# Substitutions in a nanobody against an NAD(P)-binding domain-containing protein

Target sequence: MSGKVVCVTGASGYIASWLVKLLLQKGYAVKGSVRDPEEPKKTEHLRQLEGANERLHLLKGNLLEGFI

Starting nanobody sequence: QVQLQESGGGLVQAGGSLRLSCAASERIDSDDIMGWFRQGPGKEREFAAAIIWGDGSTYYADSVKGRFTISRDNDKNTVYLQMNSLKPDDTAVYYCAAIPLSSTSSGHELSPNIYWGQGTQVTVSS

A model of the two together, with the target as the first chain:
Amino acid sequence: MSGKVVCVTGASGYIASWLVKLLLQKGYAVKGSVRDPEEPKKTEHLRQLEGANERLHLLKGNLLEGFI
Amino acid sequence: QVQLQESGGGLVQAGGSLRLSCAASERIDSDDIMGWFRQGPGKEREFAAAIIWGDGSTYYADSVKGRFTISRDNDKNTVYLQMNSLKPDDTAVYYCAAIPLSSTSSGHELSPNIYWGQGTQVTVSS
């Protein structure tokens, strides 16, 4: 498994979620920022991606604070 | 900052073909992703195709799979989108995207930006 981590802001968005999917397929670990990581409507499509159980970490974020 | 210039758009009849090109102003490294997104009238910008620069792995949206082919030319820093069997629903502005993932620094966390071209119009008439 790759040891590299890719941070993706706004991970539940249409464009960003495609990037998360591709990164997981390539073996990256992904830290994705979302408004509410506990809201299934906004995160379910991400958590169902292949590799997500092991390598996807959803973190709370907002536009004013940025990702890190 | 990489700049992207798309070309090859135009008007074509349904069933026809077009080839889009996107030239990058800077060298594209092996882990970098190049791709094509599109935005139809009144719709959100959506993924169409992507390629991992170094190994050539390709990815396609279901709506274009089998009809579109993404490819690259390392020497020209250029990605292409061959669009065959075009349908009116393929009408959109097509945007080239670059997502740098290669780093010369040895950090284990990457925070990539997405760089966009200005877009090229593709119009498919029935």
């Amino acid at each position: 498994m790759s040891g590299k981590v890719v941070c993706v802001t706004g991970a539940s968005g249409y464009i960003a979620s495609w990037l998360v999917k591709l990164l997981l397929q390539k073996g990256y670990a992904v830290k994705g920022s979302v408004r509410d990581p506990e809201e299934p409507k906004k995160t379910e499509h991400l958590r169902q991606l292949e590799g997500a159980n092991e390598r996807l970490h959803l973190l709370k974020g907002n536009l004013l604070e940025g990702f890190i | 900052q990489v700049q992207l210039q798309e070309s090859g758009g135009g008007l074509v009849q349904a069933g026809g073909s077009l080839r889009l090109s996107c030239a990058a102003s800077e060298r594209i490294d092996s882990d970098d992703i190049m791709g094509w997104f599109r935005q139809g009238p009144g719709k959100e910008r959506e993924f169409a195709a992507a390629i991992i620069w170094g190994d050539g792995s390709t990815y396609y949206a279901d709506s274009v799979k089998g009809r579109f082919t993404i490819s690259r030319d390392n020497d020209k820093n250029t990605v292409y989108l061959q669009m065959n069997s075009l349908k009116p629903d393929d009408t959109a502005v097509y945007y080239c995207a670059a997502i740098p993932l290669s780093s010369t620094s040895s950090g284990h966390e990457l925070s990539p930006n997405i760089y966009w071209g200005q877009g090229t119009q593709v119009t498919v008439s029935s």

The target is an NAD(P)-binding domain-containing protein from flowering plants (Mesangiospermae), or possibly one domain of it. All structures and changes in binding described here are predictions, not measurements. Residues are numbered sequentially along each chain, not by an antibody scheme.

The site has a helical face and a strand edge. On the helix, binder framework residues Phe37, Phe47 and Trp116 cover target Ile15 and Trp18, while CDR1 and CDR2 reach target Leu22 and Lys26. Along the strand, the CDR3 backbone hydrogen-bonds to target Val5 and Cys7.

## Step 1: Ile52Phe, Tyr59Ile, His108Gln

The binder substitutions Ile52Phe, Tyr59Ile and His108Gln are predicted to be tolerated but bring no gain, so the starting design stays. Phe52 extends its packing to target Leu22, and Ile59 to target Gln25, while some packing on target Trp18 is lost. Gln108 keeps the backbone hydrogen bond to target Val5, which needs no histidine ring.

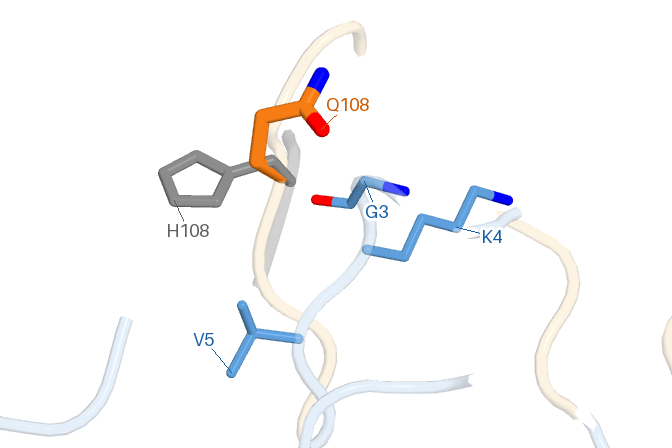
His108Gln near target Lys4 and Val5, with the old side chain gray, the new one orange and target residues blue. Each close-up shows one of several predicted models, with close polar atoms joined by dashes; a bond that most other predictions lack is treated as absent in the text.

## Step 2: Ile33Asp, Ser57Pro, His108Asp

Together, Ile33Asp, Ser57Pro and His108Asp are predicted to be severely damaging. No reliable pose emerges. Ile33 previously lay against target Leu22, so a charge in that nonpolar contact is one possible cause.

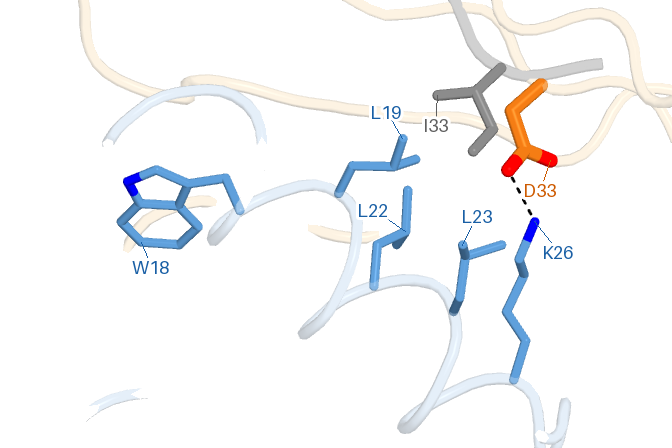
Ile33Asp with target Trp18, Leu22 and Leu23.

## Step 3: Asp55Gln, Leu110Asn

Pairing Asp55Gln with Leu110Asn is predicted to be damaging, and the binder's placement becomes uncertain. Glutamine lacks the charge Asp55 used in its salt bridge to target Lys26, and polar asparagine is a poor match for target Val6, where Leu110 rested. Either could be responsible.

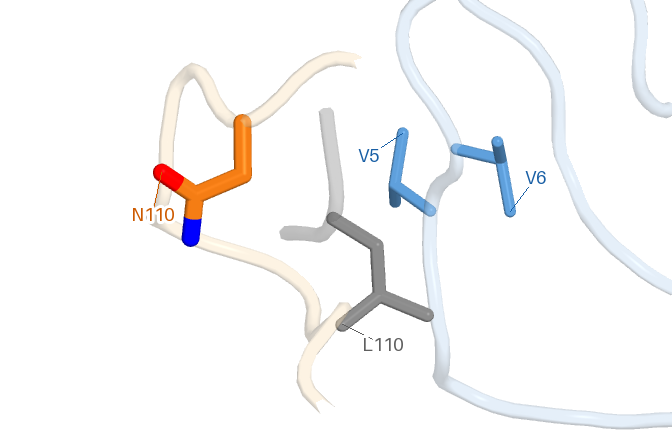
Leu110Asn laid onto the earlier pose, beside target Val5 and Val6.

## Step 4: Ile52Val, Ser57Ala

Ile52Val and Ser57Ala are predicted to be neutral and are not kept. The shorter Val52 still rests against target Lys26, and Ala57 gives up only a marginal contact with that lysine.

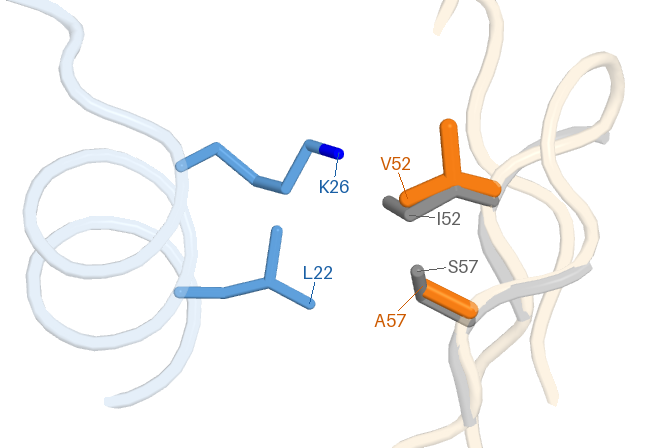
Ile52Val and Ser57Ala near target Leu22 and Lys26.

## Step 5: Leu101Pro, Glu109Leu, Pro112Phe

The prediction for Leu101Pro, Glu109Leu and Pro112Phe is damaging. The complex cannot be modelled with confidence, so the cause is unclear. The step removes both the leucine that contacted target Val6, Leu23 and Tyr28 and the charge paired with target Lys31, and adds bulk where Pro112 met target Val6.

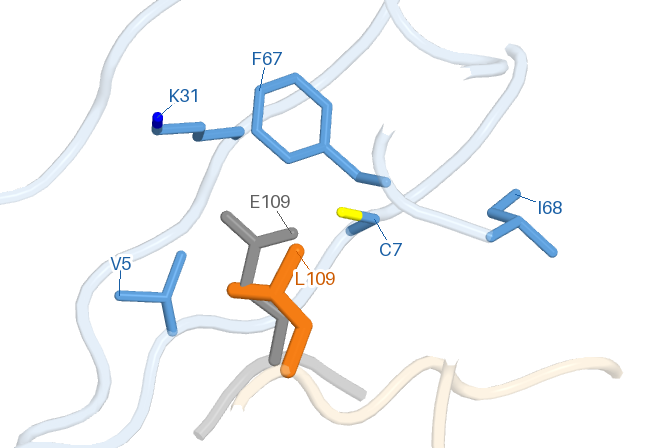
Glu109Leu with target Val5, Cys7 and Lys31.

## Step 6: Asp31Lys, Leu110Ile

Asp31Lys with Leu110Ile is predicted to be damaging. Ile110 packs against target Cys7 and Ile68 but lacks leucine's backbone hydrogen bonds. Binder Glu109 now bonds to the backbone of target Val5 and loses its salt bridge, suggesting that the strand pairing slips. Position 31 loses only a faint contact with target Tyr28.

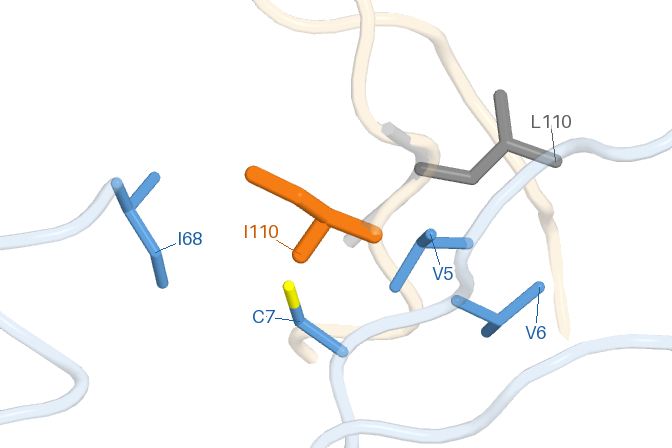
Leu110Ile among target Val5, Val6, Cys7 and Ile68.

## Step 7: Leu101Tyr, Pro112Tyr

Introducing Leu101Tyr and Pro112Tyr is predicted to be highly damaging. Both original residues sit against target Val6, where the aromatic rings may not fit, although there is no dependable pose to confirm this.

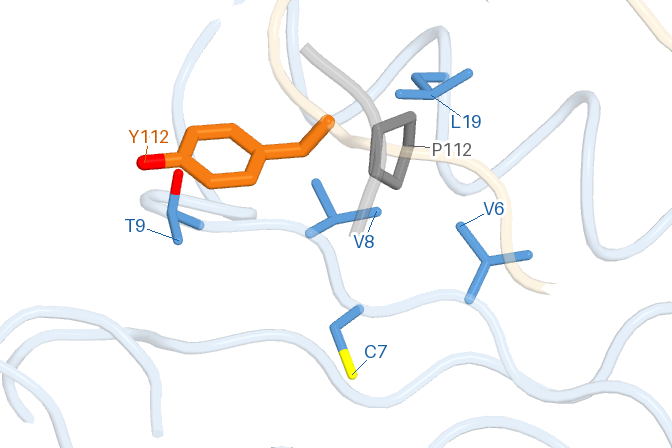
Pro112Tyr laid onto the earlier pose, near target Val6, Val8 and Leu19.

## Step 8: Leu101Ile, His108Met, Glu109Asp

As a set, Leu101Ile, His108Met and Glu109Asp are predicted to be damaging. Met108 finds target Cys7 and Lys31, but the shorter Asp109 loses the salt bridge and Ile101 only grazes the target. Binder Leu110 also loses its backbone pairing, a cost that the new packing apparently cannot repay.

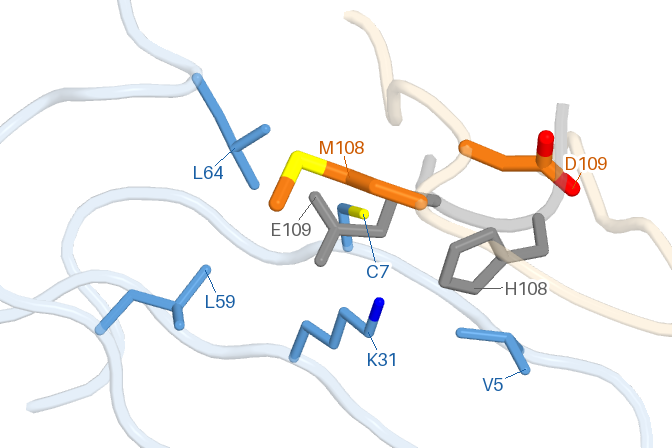
His108Met and Glu109Asp near target Val5, Cys7 and Lys31, with the old binder laid onto the new pose.

## Step 9: Ser102Leu, Pro112Ala

Ser102Leu and Pro112Ala are predicted to be advantageous, and this variant replaces the start as the best design so far. Pro112 packed against target Val6 but had no backbone NH to donate. Ala112 has one and forms a backbone hydrogen bond with target Cys7, while binder His108 loses its bond to target Val5. Since Leu102 makes no lasting contact, alanine is the likelier contributor, though it is not tested alone.

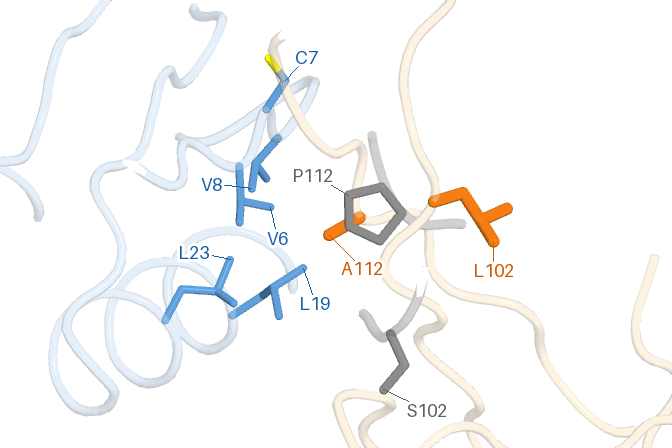
Pro112Ala and Ser102Leu with target Val6, Cys7 and Leu23.

## Step 10: Asp31Glu, Leu101Ile, Ser105Ala

In this new background, Asp31Glu, Leu101Ile and Ser105Ala are predicted to be tolerated, but are not carried forward. Glu31 and Ala105 only brush the target. Ile101 loosens the packing on target Tyr28, with no evident net cost here.

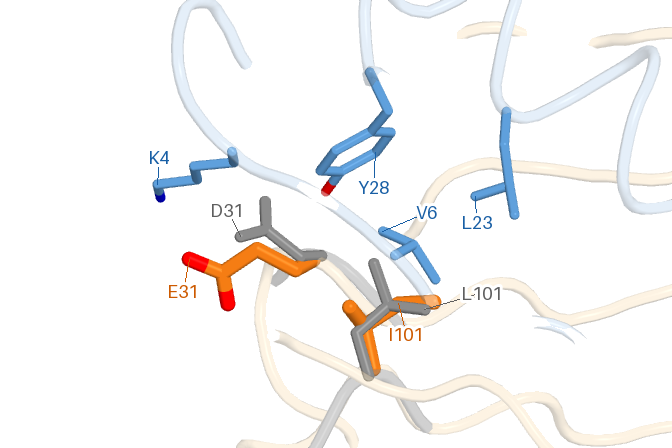
Leu101Ile and Asp31Glu near target Lys4, Val6, Leu23 and Tyr28.

## Step 11: Leu101Arg, Leu110Ile

A strongly damaging effect is predicted for Leu101Arg with Leu110Ile. Ile110 keeps the backbone pairing this time, but its side chain moves from target Val6 to Lys4. Arg101 loses contact with target Tyr28, plausibly because a charged side chain suits this largely nonpolar patch poorly.

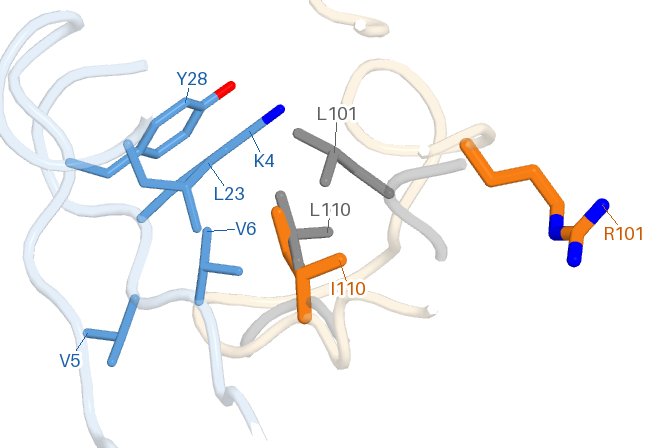
Leu110Ile and Leu101Arg with target Lys4, Val6 and Tyr28.

## Step 12: Ile52Gln, Leu110Phe

Ile52Gln plus Leu110Phe is predicted to be damaging. Both positions keep their contacts, while Gln52 adds a hydrogen bond to target Lys26 and Phe110 reaches target Lys4. The contacts do not explain the result.

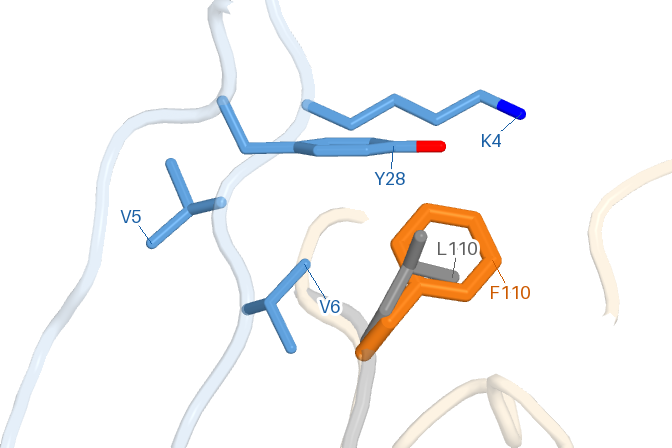
Leu110Phe beside target Lys4, Val5 and Val6.

## Step 13: Ile33Met, Leu101Phe

Combining Ile33Met and Leu101Phe is predicted to be severely damaging. Met33 only grazes target Leu22, where isoleucine packed, while Phe101 contacts target Leu23 as well as Tyr28. Both replacements are hydrophobic, so shape may matter, but the contacts hardly account for so large a loss.

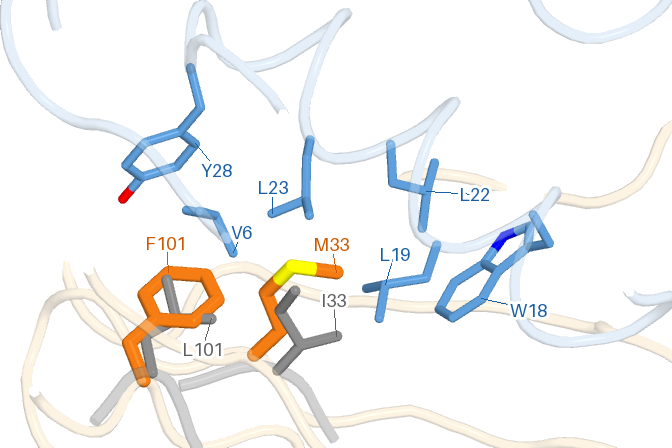
Leu101Phe and Ile33Met with target Leu22, Leu23 and Tyr28.

## Step 14: Ser57Asp, Ser103Pro, Asn113Lys

Ser57Asp, Ser103Pro and Asn113Lys are predicted to be advantageous, and all enter the best design so far. Ser57 scarcely reached target Lys26, whereas Asp57 forms a salt bridge with it alongside binder Asp55. This is the most visible explanation, although Pro103 and Lys113, which make no stable target contact, could act through loop shape.

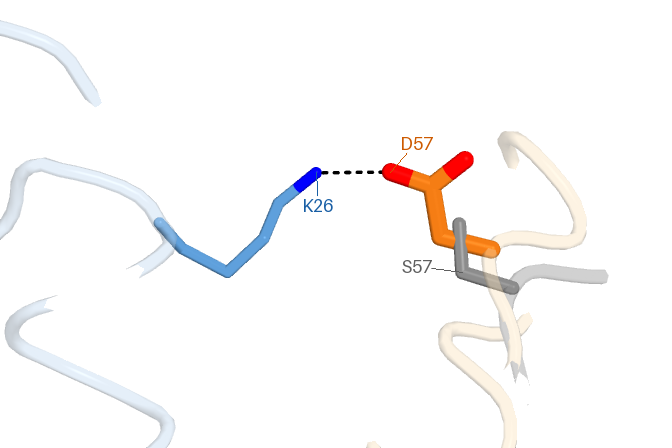
Ser57Asp beside target Lys26.

## Step 15: Tyr59Asn, Leu101Gln, Glu109Ile

The combination of Tyr59Asn, Leu101Gln and Glu109Ile is predicted to be damaging. The pose shifts: Ile109 pairs with the target strand but cannot form a salt bridge with target Lys31, and binder Leu110 loses its bond to target Val5. Gln101 gives up the packing on target Leu23 and Tyr28. New contacts, including a hydrogen bond from Asn59 to target Gln25, appear not to compensate.

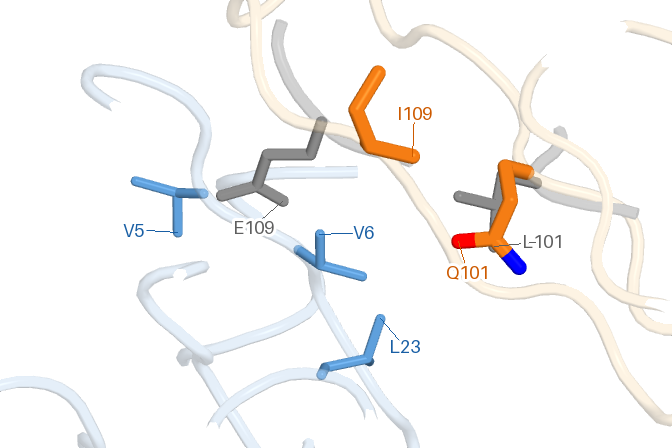
Glu109Ile and Leu101Gln near target Val5, Val6 and Leu23, with the old binder laid onto the new pose.

## Step 16: Pro100Leu, Ser111Ile

For Pro100Leu with Ser111Ile the predicted effect is advantageous, and both are kept. Ile111 packs against target Cys7, which serine hardly reached, and its β-branched side chain generally suits a strand. Leu100 has no persistent target contact but may adjust the loop, since neighbouring Leu101 regains target Val6. Their contributions cannot be separated.

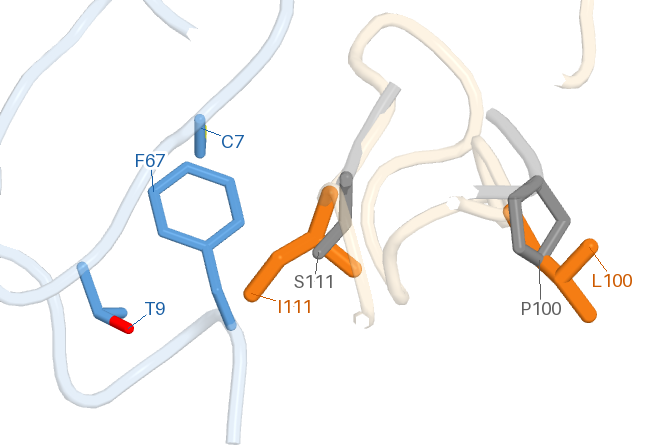
Ser111Ile and Pro100Leu with target Cys7, Thr9 and Phe67.

## Step 17: Leu101Ile, Ile111Thr

Leu101Ile and Ile111Thr are predicted to be damaging. Thr111 trades packing on target Cys7 for a hydrogen bond to its backbone, and Ile101 draws back from target Val6, Leu23 and Tyr28. Reduced nonpolar contact is a likely cause. The tolerance of Leu101Ile in step 10 points toward Thr111, but leucine had less packing to lose then.

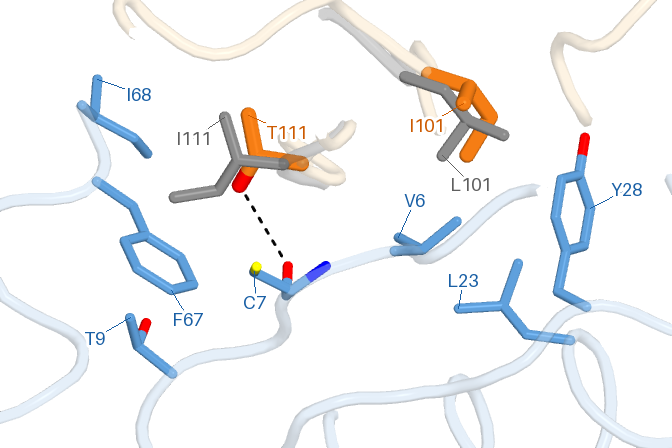
Ile111Thr and Leu101Ile among target Val6, Cys7, Leu23 and Tyr28.

## Step 18: Ala50Leu, Ser105Phe, Ala112Ser

Taken together, Ala50Leu, Ser105Phe and Ala112Ser are predicted to be damaging. Ser112 keeps the backbone pairing with target Cys7 and adds a hydrogen bond, and Phe105 finds no steady partner. Target Trp18, however, loses packing from binder positions 37, 50 and 99, suggesting that Leu50 is too bulky for this cluster.

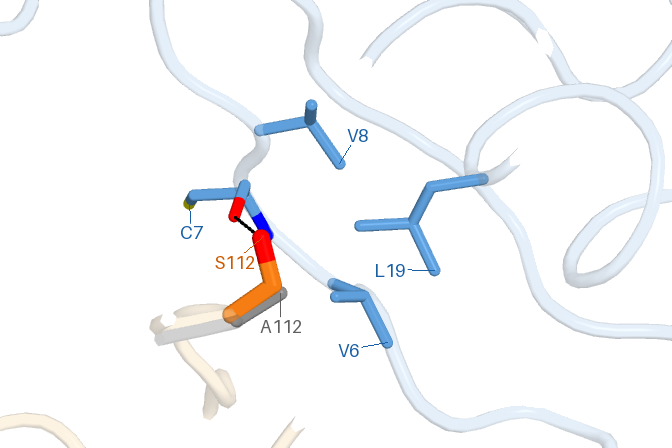
Ala112Ser near target Val6, Cys7 and Val8.

## The resulting design

The best design overall comes from step 16 and carries Ser57Asp, Pro100Leu, Ser102Leu, Ser103Pro, Ser111Ile, Pro112Ala and Asn113Lys. It is predicted to be far better than the start, with a confidently modelled interface.

Final nanobody sequence: QVQLQESGGGLVQAGGSLRLSCAASERIDSDDIMGWFRQGPGKEREFAAAIIWGDGDTYYADSVKGRFTISRDNDKNTVYLQMNSLKPDDTAVYYCAAILLLPTSSGHELIAKIYWGQGTQVTVSS

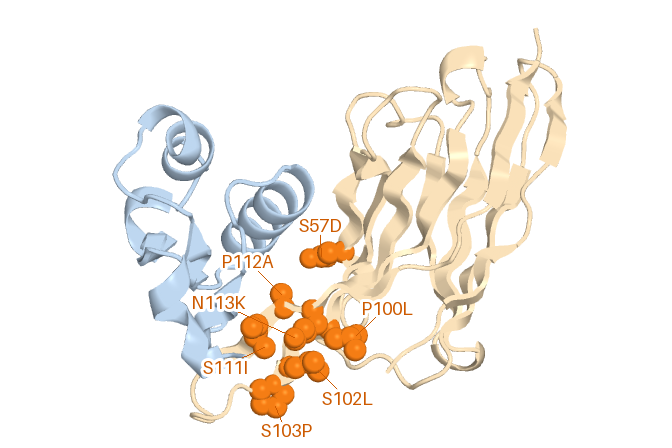
The final complex, with the target pale blue, the binder pale orange and side chains that differ from the start as orange spheres.

## What this target wants from a binder

Along the target strand, the predictions favor a CDR3 whose backbone pairs with target Val5 and Cys7 through Leu110 and Ala112. Hydrophobic Ile111 covers target Cys7, and Glu109 has the charge and length to reach target Lys31.

On the helix, they favor nonpolar cover for target Ile15, Trp18 and Leu22, supplied by the binder's framework aromatics, Ile33, Ile99 and a small Ala50. Acidic residues at binder positions 55 and 57 complement target Lys26, and binder Leu101 spans strand and helix at target Val6, Leu23 and Tyr28. Binder position 52 accepts hydrophobic side chains of different sizes.

The predictions disfavor replacing binder Ile33, Glu109 or Leu110, placing polar, charged or aromatic residues at 101, and adding much bulk at 50 or 112. Each of these preferences is inferred from substitutions made in combination.